The target was a SnoaL-like domain-containing protein from Pseudomonadota.

Target sequence: MKHTFLSTLAAATLIGGGAMADPTEITRSITDIAAGADRGDWDRVRSAFAETVTTDYTSLWGGDPATQSADELVGGWSTFLPGFDNTHHMVTNHTITPVGEAFAIAEADFTATHRIDDDLWTLGGRYAYELEQSGDRWLVTSMTMTALWETGDRGLVGIAGERAGQAN

Starting minibinder sequence: SSEKERLEKKLRALQKKLKRLKKQLAEAKKAWAESGDPKDFPLMMAVVQVRTKIGHTRKQIKKTKEKLAAL

Here is the predicted structure of the unmutated complex.
Amino acid sequence: MKHTFLSTLAAATLIGGGAMADPTEITRSITDIAAGADRGDWDRVRSAFAETVTTDYTSLWGGDPATQSADELVGGWSTFLPGFDNTHHMVTNHTITPVGEAFAIAEADFTATHRIDDDLWTLGGRYAYELEQSGDRWLVTSMTMTALWETGDRGLVGIAGERAGQAN
Amino acid sequence: SSEKERLEKKLRALQKKLKRLKKQLAEAKKAWAESGDPKDFPLMMAVVQVRTKIGHTRKQIKKTKEKLAAL
């Protein structure tokens, strides 16, 4: 009699297991940010973020972390990044750490190359992400960049920014 | 209409924001030029960030005007 109830418990365990961190969906969200940005697919980039996002790029340019709506963050990137002729992110070496049932931390290494004409600026470093589950998706709530090295002409950032201001 | 009034209010707010951002741009450009280092990344990024906000705000203004014209 009580042994029949144990079979039902096993099925419940399988359902509960599906709520744990999903490395494939977490990696897809992280990929959508970099690949979407490089391809100008801003709906794809936006789809990876929660409604509010904290970015910490202070390792690269100082200042303070910024907390804003994802629409504002992605709106800004979509205005600025097309000021380069190309951007190309290589994001690799993912490590995903579940944090309870609905949260996760992801870490990755990156290189990002920016081009205007024949001039390049390449940045290498790490990303750390915080994610929360929202239905079948995992949405980024926080991104931290740690800049480790760079080569080329960082002045391209100023040129791209000027192009962005002129284009609008 | 209620939609027209909402869009007109949004347009006025965006135009006011644009004026504020243009002043901030002038201040950031002055600080960067006065540093004597064209590759000072915090100062360069301050200019870039304000220019980017201006560009995004102009896109929002254009979109809002298009919505008003379609009414």

Every structure and outcome described here was predicted by a model, and none was measured in an experiment.

## Round 1: V48F

The replacement V48F enlarged a valine in the binder's second helix that had rested against target Phe80, Val157 and Gly161. Predicted affinity decreased sharply, and the starting design remained the baseline. The variant could not be placed reliably on the target, probably because the ring needed more room than this site offered.

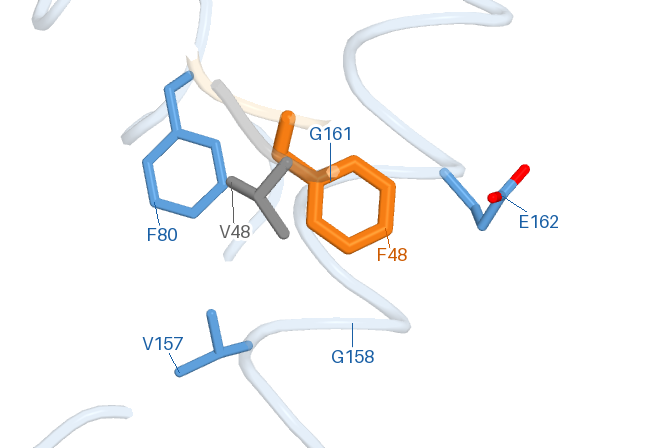
V48F beside target Phe80, Val157 and Gly161, with the old side chain in gray, the new one in orange and target residues in blue. Dashes in these pictures mark polar contacts in a single prediction; the text counts only contacts that most of the models share.

## Round 2: K39N

K39N changed a binder loop lysine that had formed a salt bridge with target Asp153 and leaned on Arg154. Predicted affinity decreased. In a shifted pose, Asn39 hydrogen-bonded to the backbone of target Gly158, and binder Trp32 reached target Gly161 and Glu162. Binder Phe41 exchanged target Leu60, Trp121 and Arg154 for Phe80. The lysine may have helped hold the original orientation.

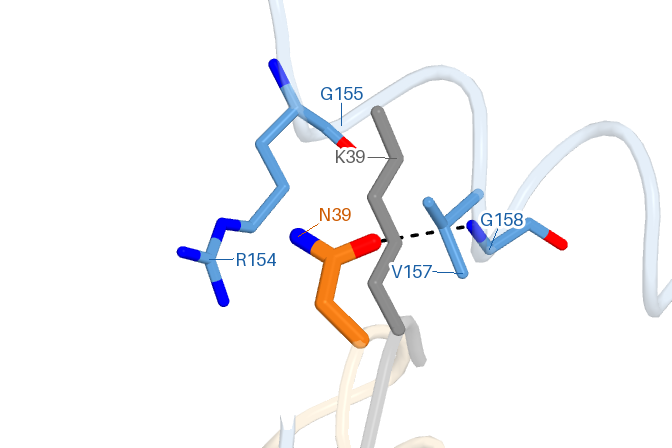
K39N near target Arg154 and Gly158, with the old binder laid onto the new pose.

## Round 3: T52L

Binder Thr52, in the second helix, lay against target Gly76, Thr79 and Phe80 before the replacement T52L. A large decrease in predicted affinity followed. No dependable pose emerged, suggesting that leucine was too bulky to sit this close to the target helix.

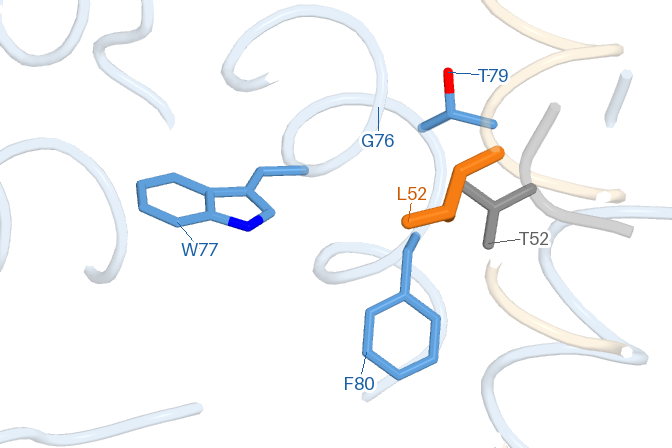
T52L with target Gly76, Trp77, Thr79 and Phe80.

## Round 4: F41V

F41V removed a ring from the binder's second helix that had touched target Leu60, Trp61, Trp121, Arg154 and Val157. Predicted affinity decreased steeply. The model found no convincing placement, and valine, though hydrophobic, was probably too short to cover the same surface.

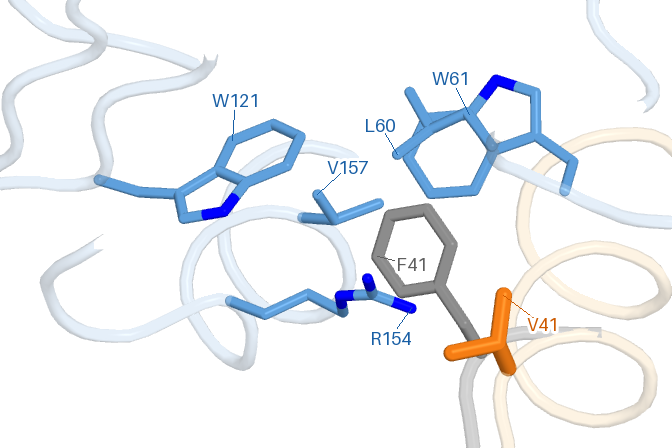
F41V among target Leu60, Trp61, Trp121, Arg154 and Val157.

## Round 5: F41Y, V48L and R58K

This round combined F41Y, V48L and R58K along the binder's second helix. Phe41 had occupied the patch around target Trp61, Val48 had met target Phe80, Val157 and Gly161, and Arg58 had only grazed target Gly165. Together the replacements decreased predicted affinity.

Tyr41 retained target Trp61 and Arg154, Leu48 kept only target Phe80, and Lys58 brushed target Asn168. Binder Thr52 and Lys59 gained contacts with target Thr79, but binder Lys39 lost its salt bridge, and both it and binder Met44 left target Arg154. This round alone could not assign the decrease to any one replacement.

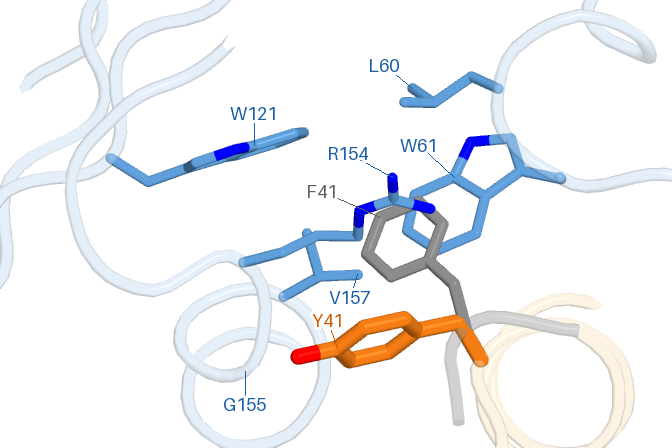
F41Y with target Leu60, Trp61, Trp121 and Arg154.

## Round 6: K59Y

K59Y replaced a lysine in the binder's second helix that had made only glancing contact with target Ser78, Thr79 and Asn168. Predicted affinity decreased, and the pose became uncertain. The faint original contacts explained little, though the polar surroundings may have suited a flexible, charged side chain better than a ring.

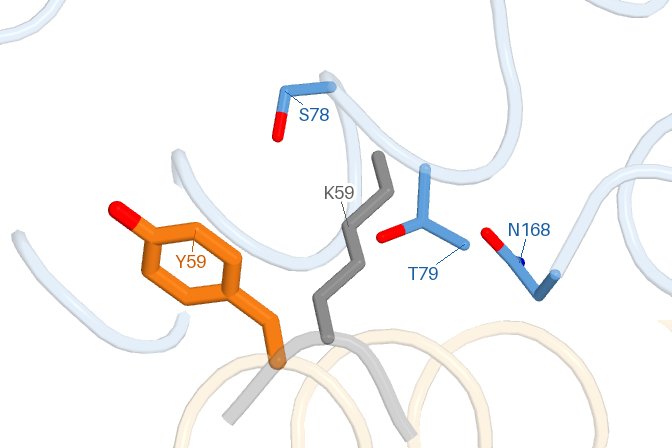
K59Y beside target Ser78, Thr79 and Asn168.

## Round 7: R58P

Binder Arg58, which scarcely reached target Gly165, became proline through R58P. The result was a decrease in predicted affinity. Pro58 had no consistent partner on the target. Proline lacks the backbone hydrogen-bond donor that a helix uses, so it may have distorted the binding helix.

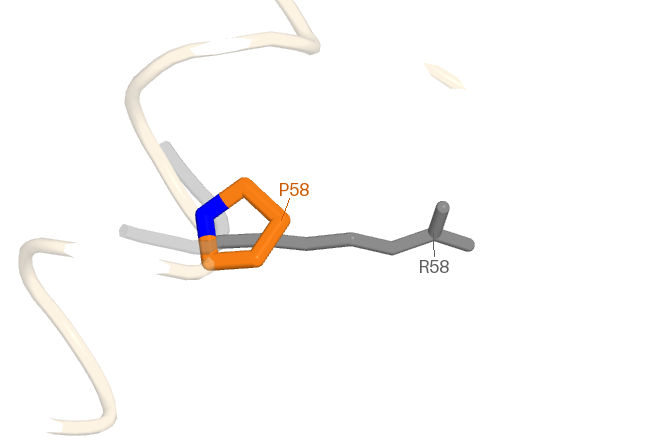
R58P with the old binder laid onto the new pose and no target residue near enough to draw.

## Round 8: K39I, M44A and K59T

K39I, M44A and K59T were made together. Binder Lys39 had engaged target Asp153 and Arg154, while binder Lys59 had skimmed target Ser78, Thr79 and Asn168. Met44, in the binder's second helix, had covered target Arg154, Gly155, Val157 and Gly158. Predicted affinity decreased greatly, and no reliable complex was modelled. Losing a salt bridge and the methionine's packing at once was a plausible cause, but the effects could not be separated.

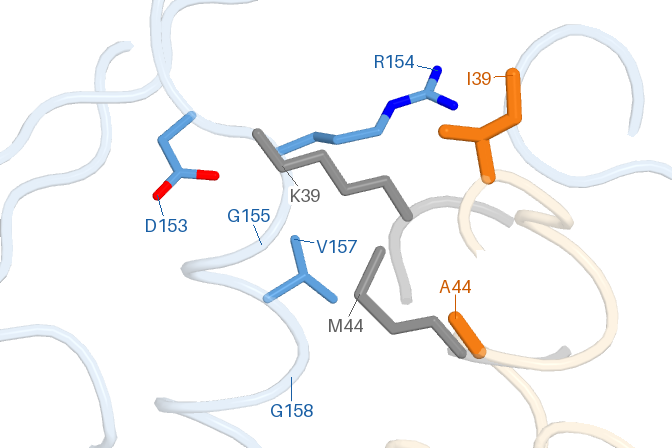
K39I and M44A near target Asp153, Arg154 and Val157, with the variant laid onto the earlier design's pose.

## Round 9: F41Q

F41Q put a polar amide where the binder's ring had met target Leu60, Trp61, Trp121, Arg154 and Val157. Predicted affinity decreased by a wide margin. As with valine, the binder had no trustworthy pose, which suggested that this largely hydrophobic patch preferred an aromatic partner.

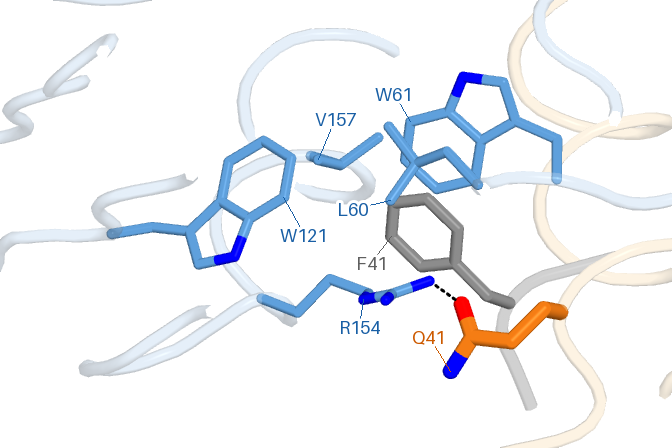
F41Q facing target Leu60, Trp61, Trp121, Arg154 and Val157.

## Round 10: F41Y

F41Y, now on its own, added a hydroxyl to the binder ring lying in that same patch. Predicted affinity increased, and the variant became the baseline.

Tyr41 touched target Trp61 and Arg154. Binder Lys39 lost its salt bridge to target Asp153, and both it and binder Met44 parted from target Arg154, so the contacts did not explain the increase. The result did imply that the decrease in round 5 came from V48L, R58K or both.

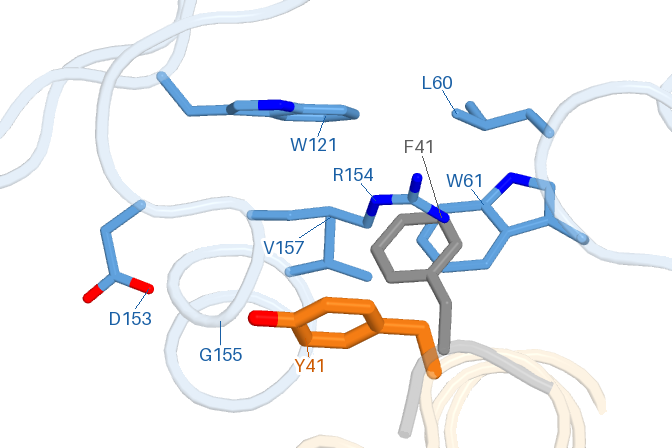
F41Y near target Trp61, Trp121, Asp153 and Arg154.

## Round 11: T52S

T52S removed a methyl group from binder Thr52, which in the new baseline touched target Gly76 and Phe80. Predicted affinity increased substantially, and the replacement was carried forward with Tyr41. Ser52 stayed against target Gly76 and made a backbone hydrogen bond to target Thr79, while binder Lys59 also settled against Thr79. Given the result with leucine, a small side chain may have eased the approach between the helices.

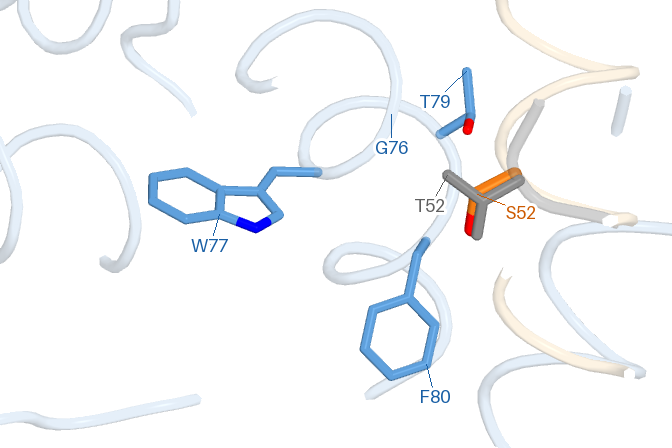
T52S beside target Gly76, Trp77, Thr79 and Phe80.

## Round 12: M45F, R51Q and S52T

M45F, R51Q and the reversion S52T all fell in the binder's second helix. Met45 had touched target Trp61, Arg51 had leaned on target Glu162, and Ser52 had engaged target Gly76 and Thr79. The combination increased predicted affinity and became the baseline.

Phe45 stayed on target Trp61, and Thr52 met target Gly76, Thr79 and Phe80. Gln51 rested on target Gly161 and hydrogen-bonded to both the backbone and side chain of Glu162. Lys29, in the binder's first helix, formed a salt bridge with that same glutamate, and binder Lys59 bonded to the backbone of target Ser78. Binder Met44 traded target Gly155 for Trp61, while binder Lys17 and His56 lost target Glu72. The polar network around target Glu162 was a plausible reason for the increase, although this round isolated no single replacement.

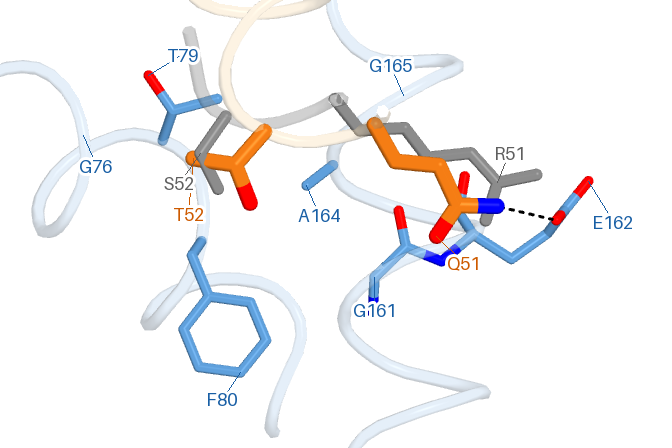
S52T and R51Q with target Gly76, Thr79, Phe80, Gly161 and Glu162.

## Round 13: K59V

K59V replaced a binder lysine that by now hydrogen-bonded to target Thr79 and the backbone of Ser78. There was a large decrease in predicted affinity. Val59 made no lasting contact, and binder Thr52 lost target Thr79. Binder Met44 moved from target Trp61 to Gly155, while binder Pro42 met that tryptophan. Valine probably lacked both the reach and the hydrogen-bond donor this site called for.

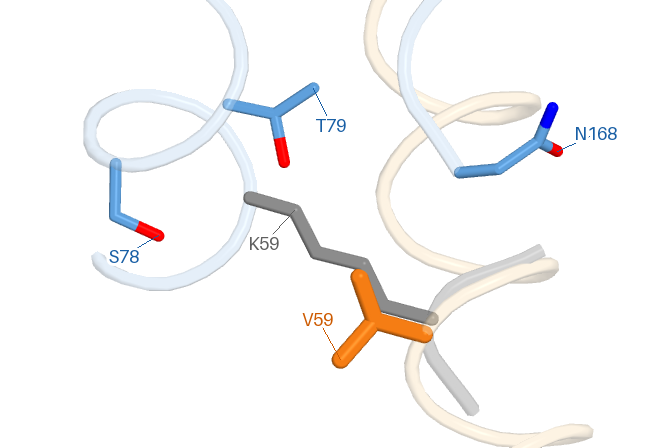
K59V near target Ser78, Thr79 and Asn168.

## Round 14: F45M

F45M restored methionine where binder Phe45 lay against target Trp61. Predicted affinity was essentially unchanged, and the baseline kept Phe45. Met45 touched the same tryptophan, so either hydrophobic side chain appeared adequate. This variant differed from the round 10 design only by R51Q yet matched the later baseline, which pointed to Gln51 as the source of the increase over that design.

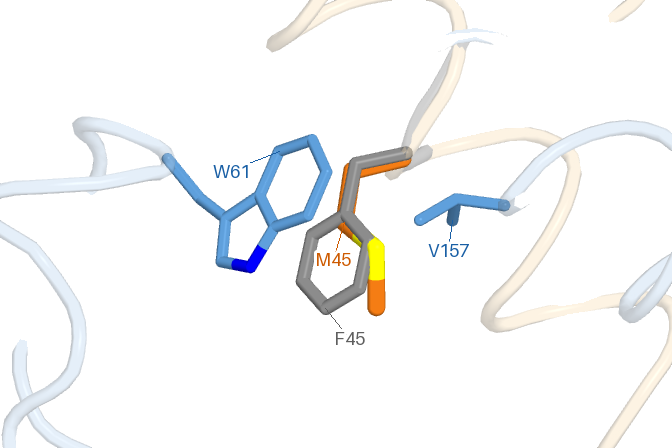
F45M beside target Trp61 and Val157.

## Round 15: M44Y

Binder Met44 sat against target Trp61, Val157 and Gly158 before M44Y. Predicted affinity decreased. Tyr44 kept the first two partners and hydrogen-bonded to the backbone of target Gly158. Binder Pro42 reached target Trp61 and Gly62, and binder Gln51 added packing against target Glu162, but binder Val48 lost target Gly161. The rigid ring may have disturbed the neighbouring fit despite the added contacts.

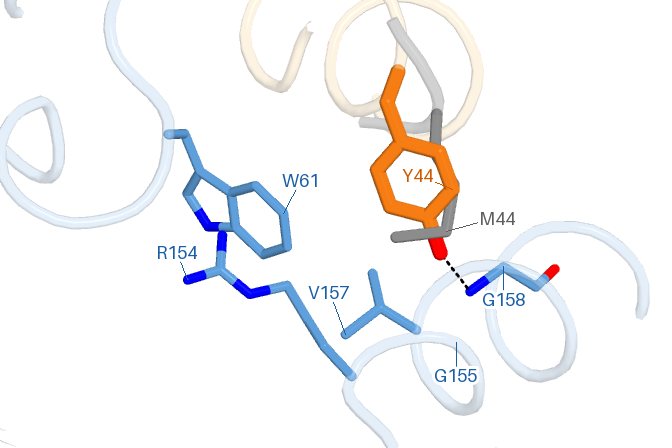
M44Y with target Trp61, Val157 and Gly158.

## Round 16: Y41D

Y41D exchanged the binder ring lying on target Trp61 and Arg154 for a short acidic side chain. Predicted affinity decreased, leaving the baseline in place. Asp41 found no stable partner, and binder Met44 lost target Trp61. A negative charge apparently could not substitute for aromatic packing, even near an arginine.

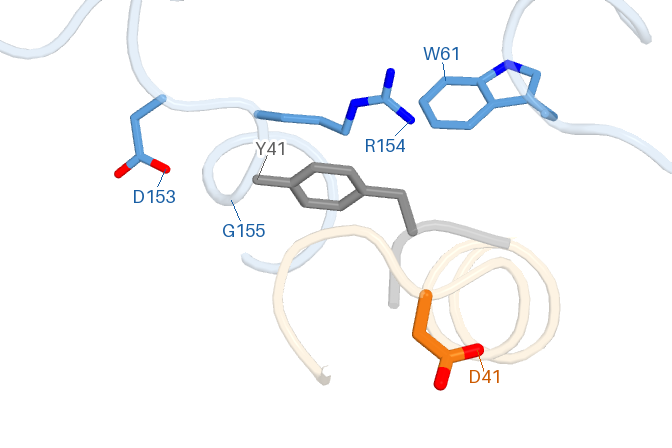
Y41D near target Trp61, Asp153, Arg154 and Gly155.

## The final design and what the predictions favored

The best design overall came from round 12 and differed from the start by F41Y, M45F and R51Q. Its predicted affinity was far higher than the starting design's, and its interface was modelled with confidence.

Final sequence: SSEKERLEKKLRALQKKLKRLKKQLAEAKKAWAESGDPKDYPLMFAVVQVQTKIGHTRKQIKKTKEKLAAL

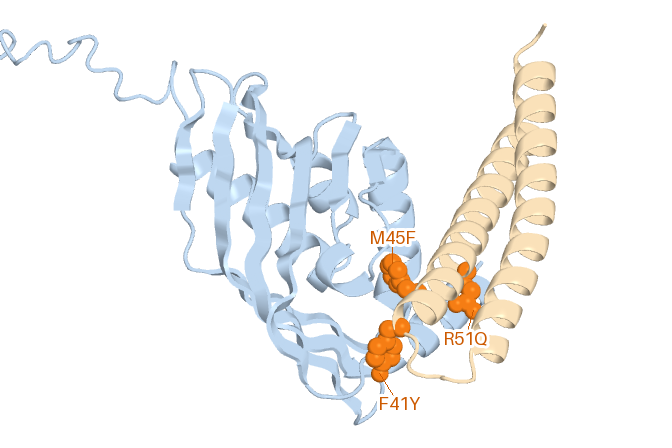
The whole final complex, with the target in pale blue, the binder in pale orange and side chains that differ from the start as orange spheres.

The predictions favored an interface carried by the binder's second helix. Around target Trp61, they preferred an aromatic residue at binder position 41, with tyrosine ahead of phenylalanine, a flexible methionine at 44, and either phenylalanine or methionine at 45. Near target Phe80, they favored compact side chains: valine at 48 and serine or threonine at 52. Serine led in the direct comparison but was never tried alongside Gln51.

The favored polar contacts were binder Gln51 with target Glu162, accompanied by binder Lys29, and binder Lys59 with target Ser78 and Thr79. The predictions argued against a non-aromatic residue at binder position 41, extra bulk at 48 or 52, tyrosine at 44, proline at 58, and replacing Lys59. Asparagine at 39 was also disfavored, although the final design did without the original salt bridge there.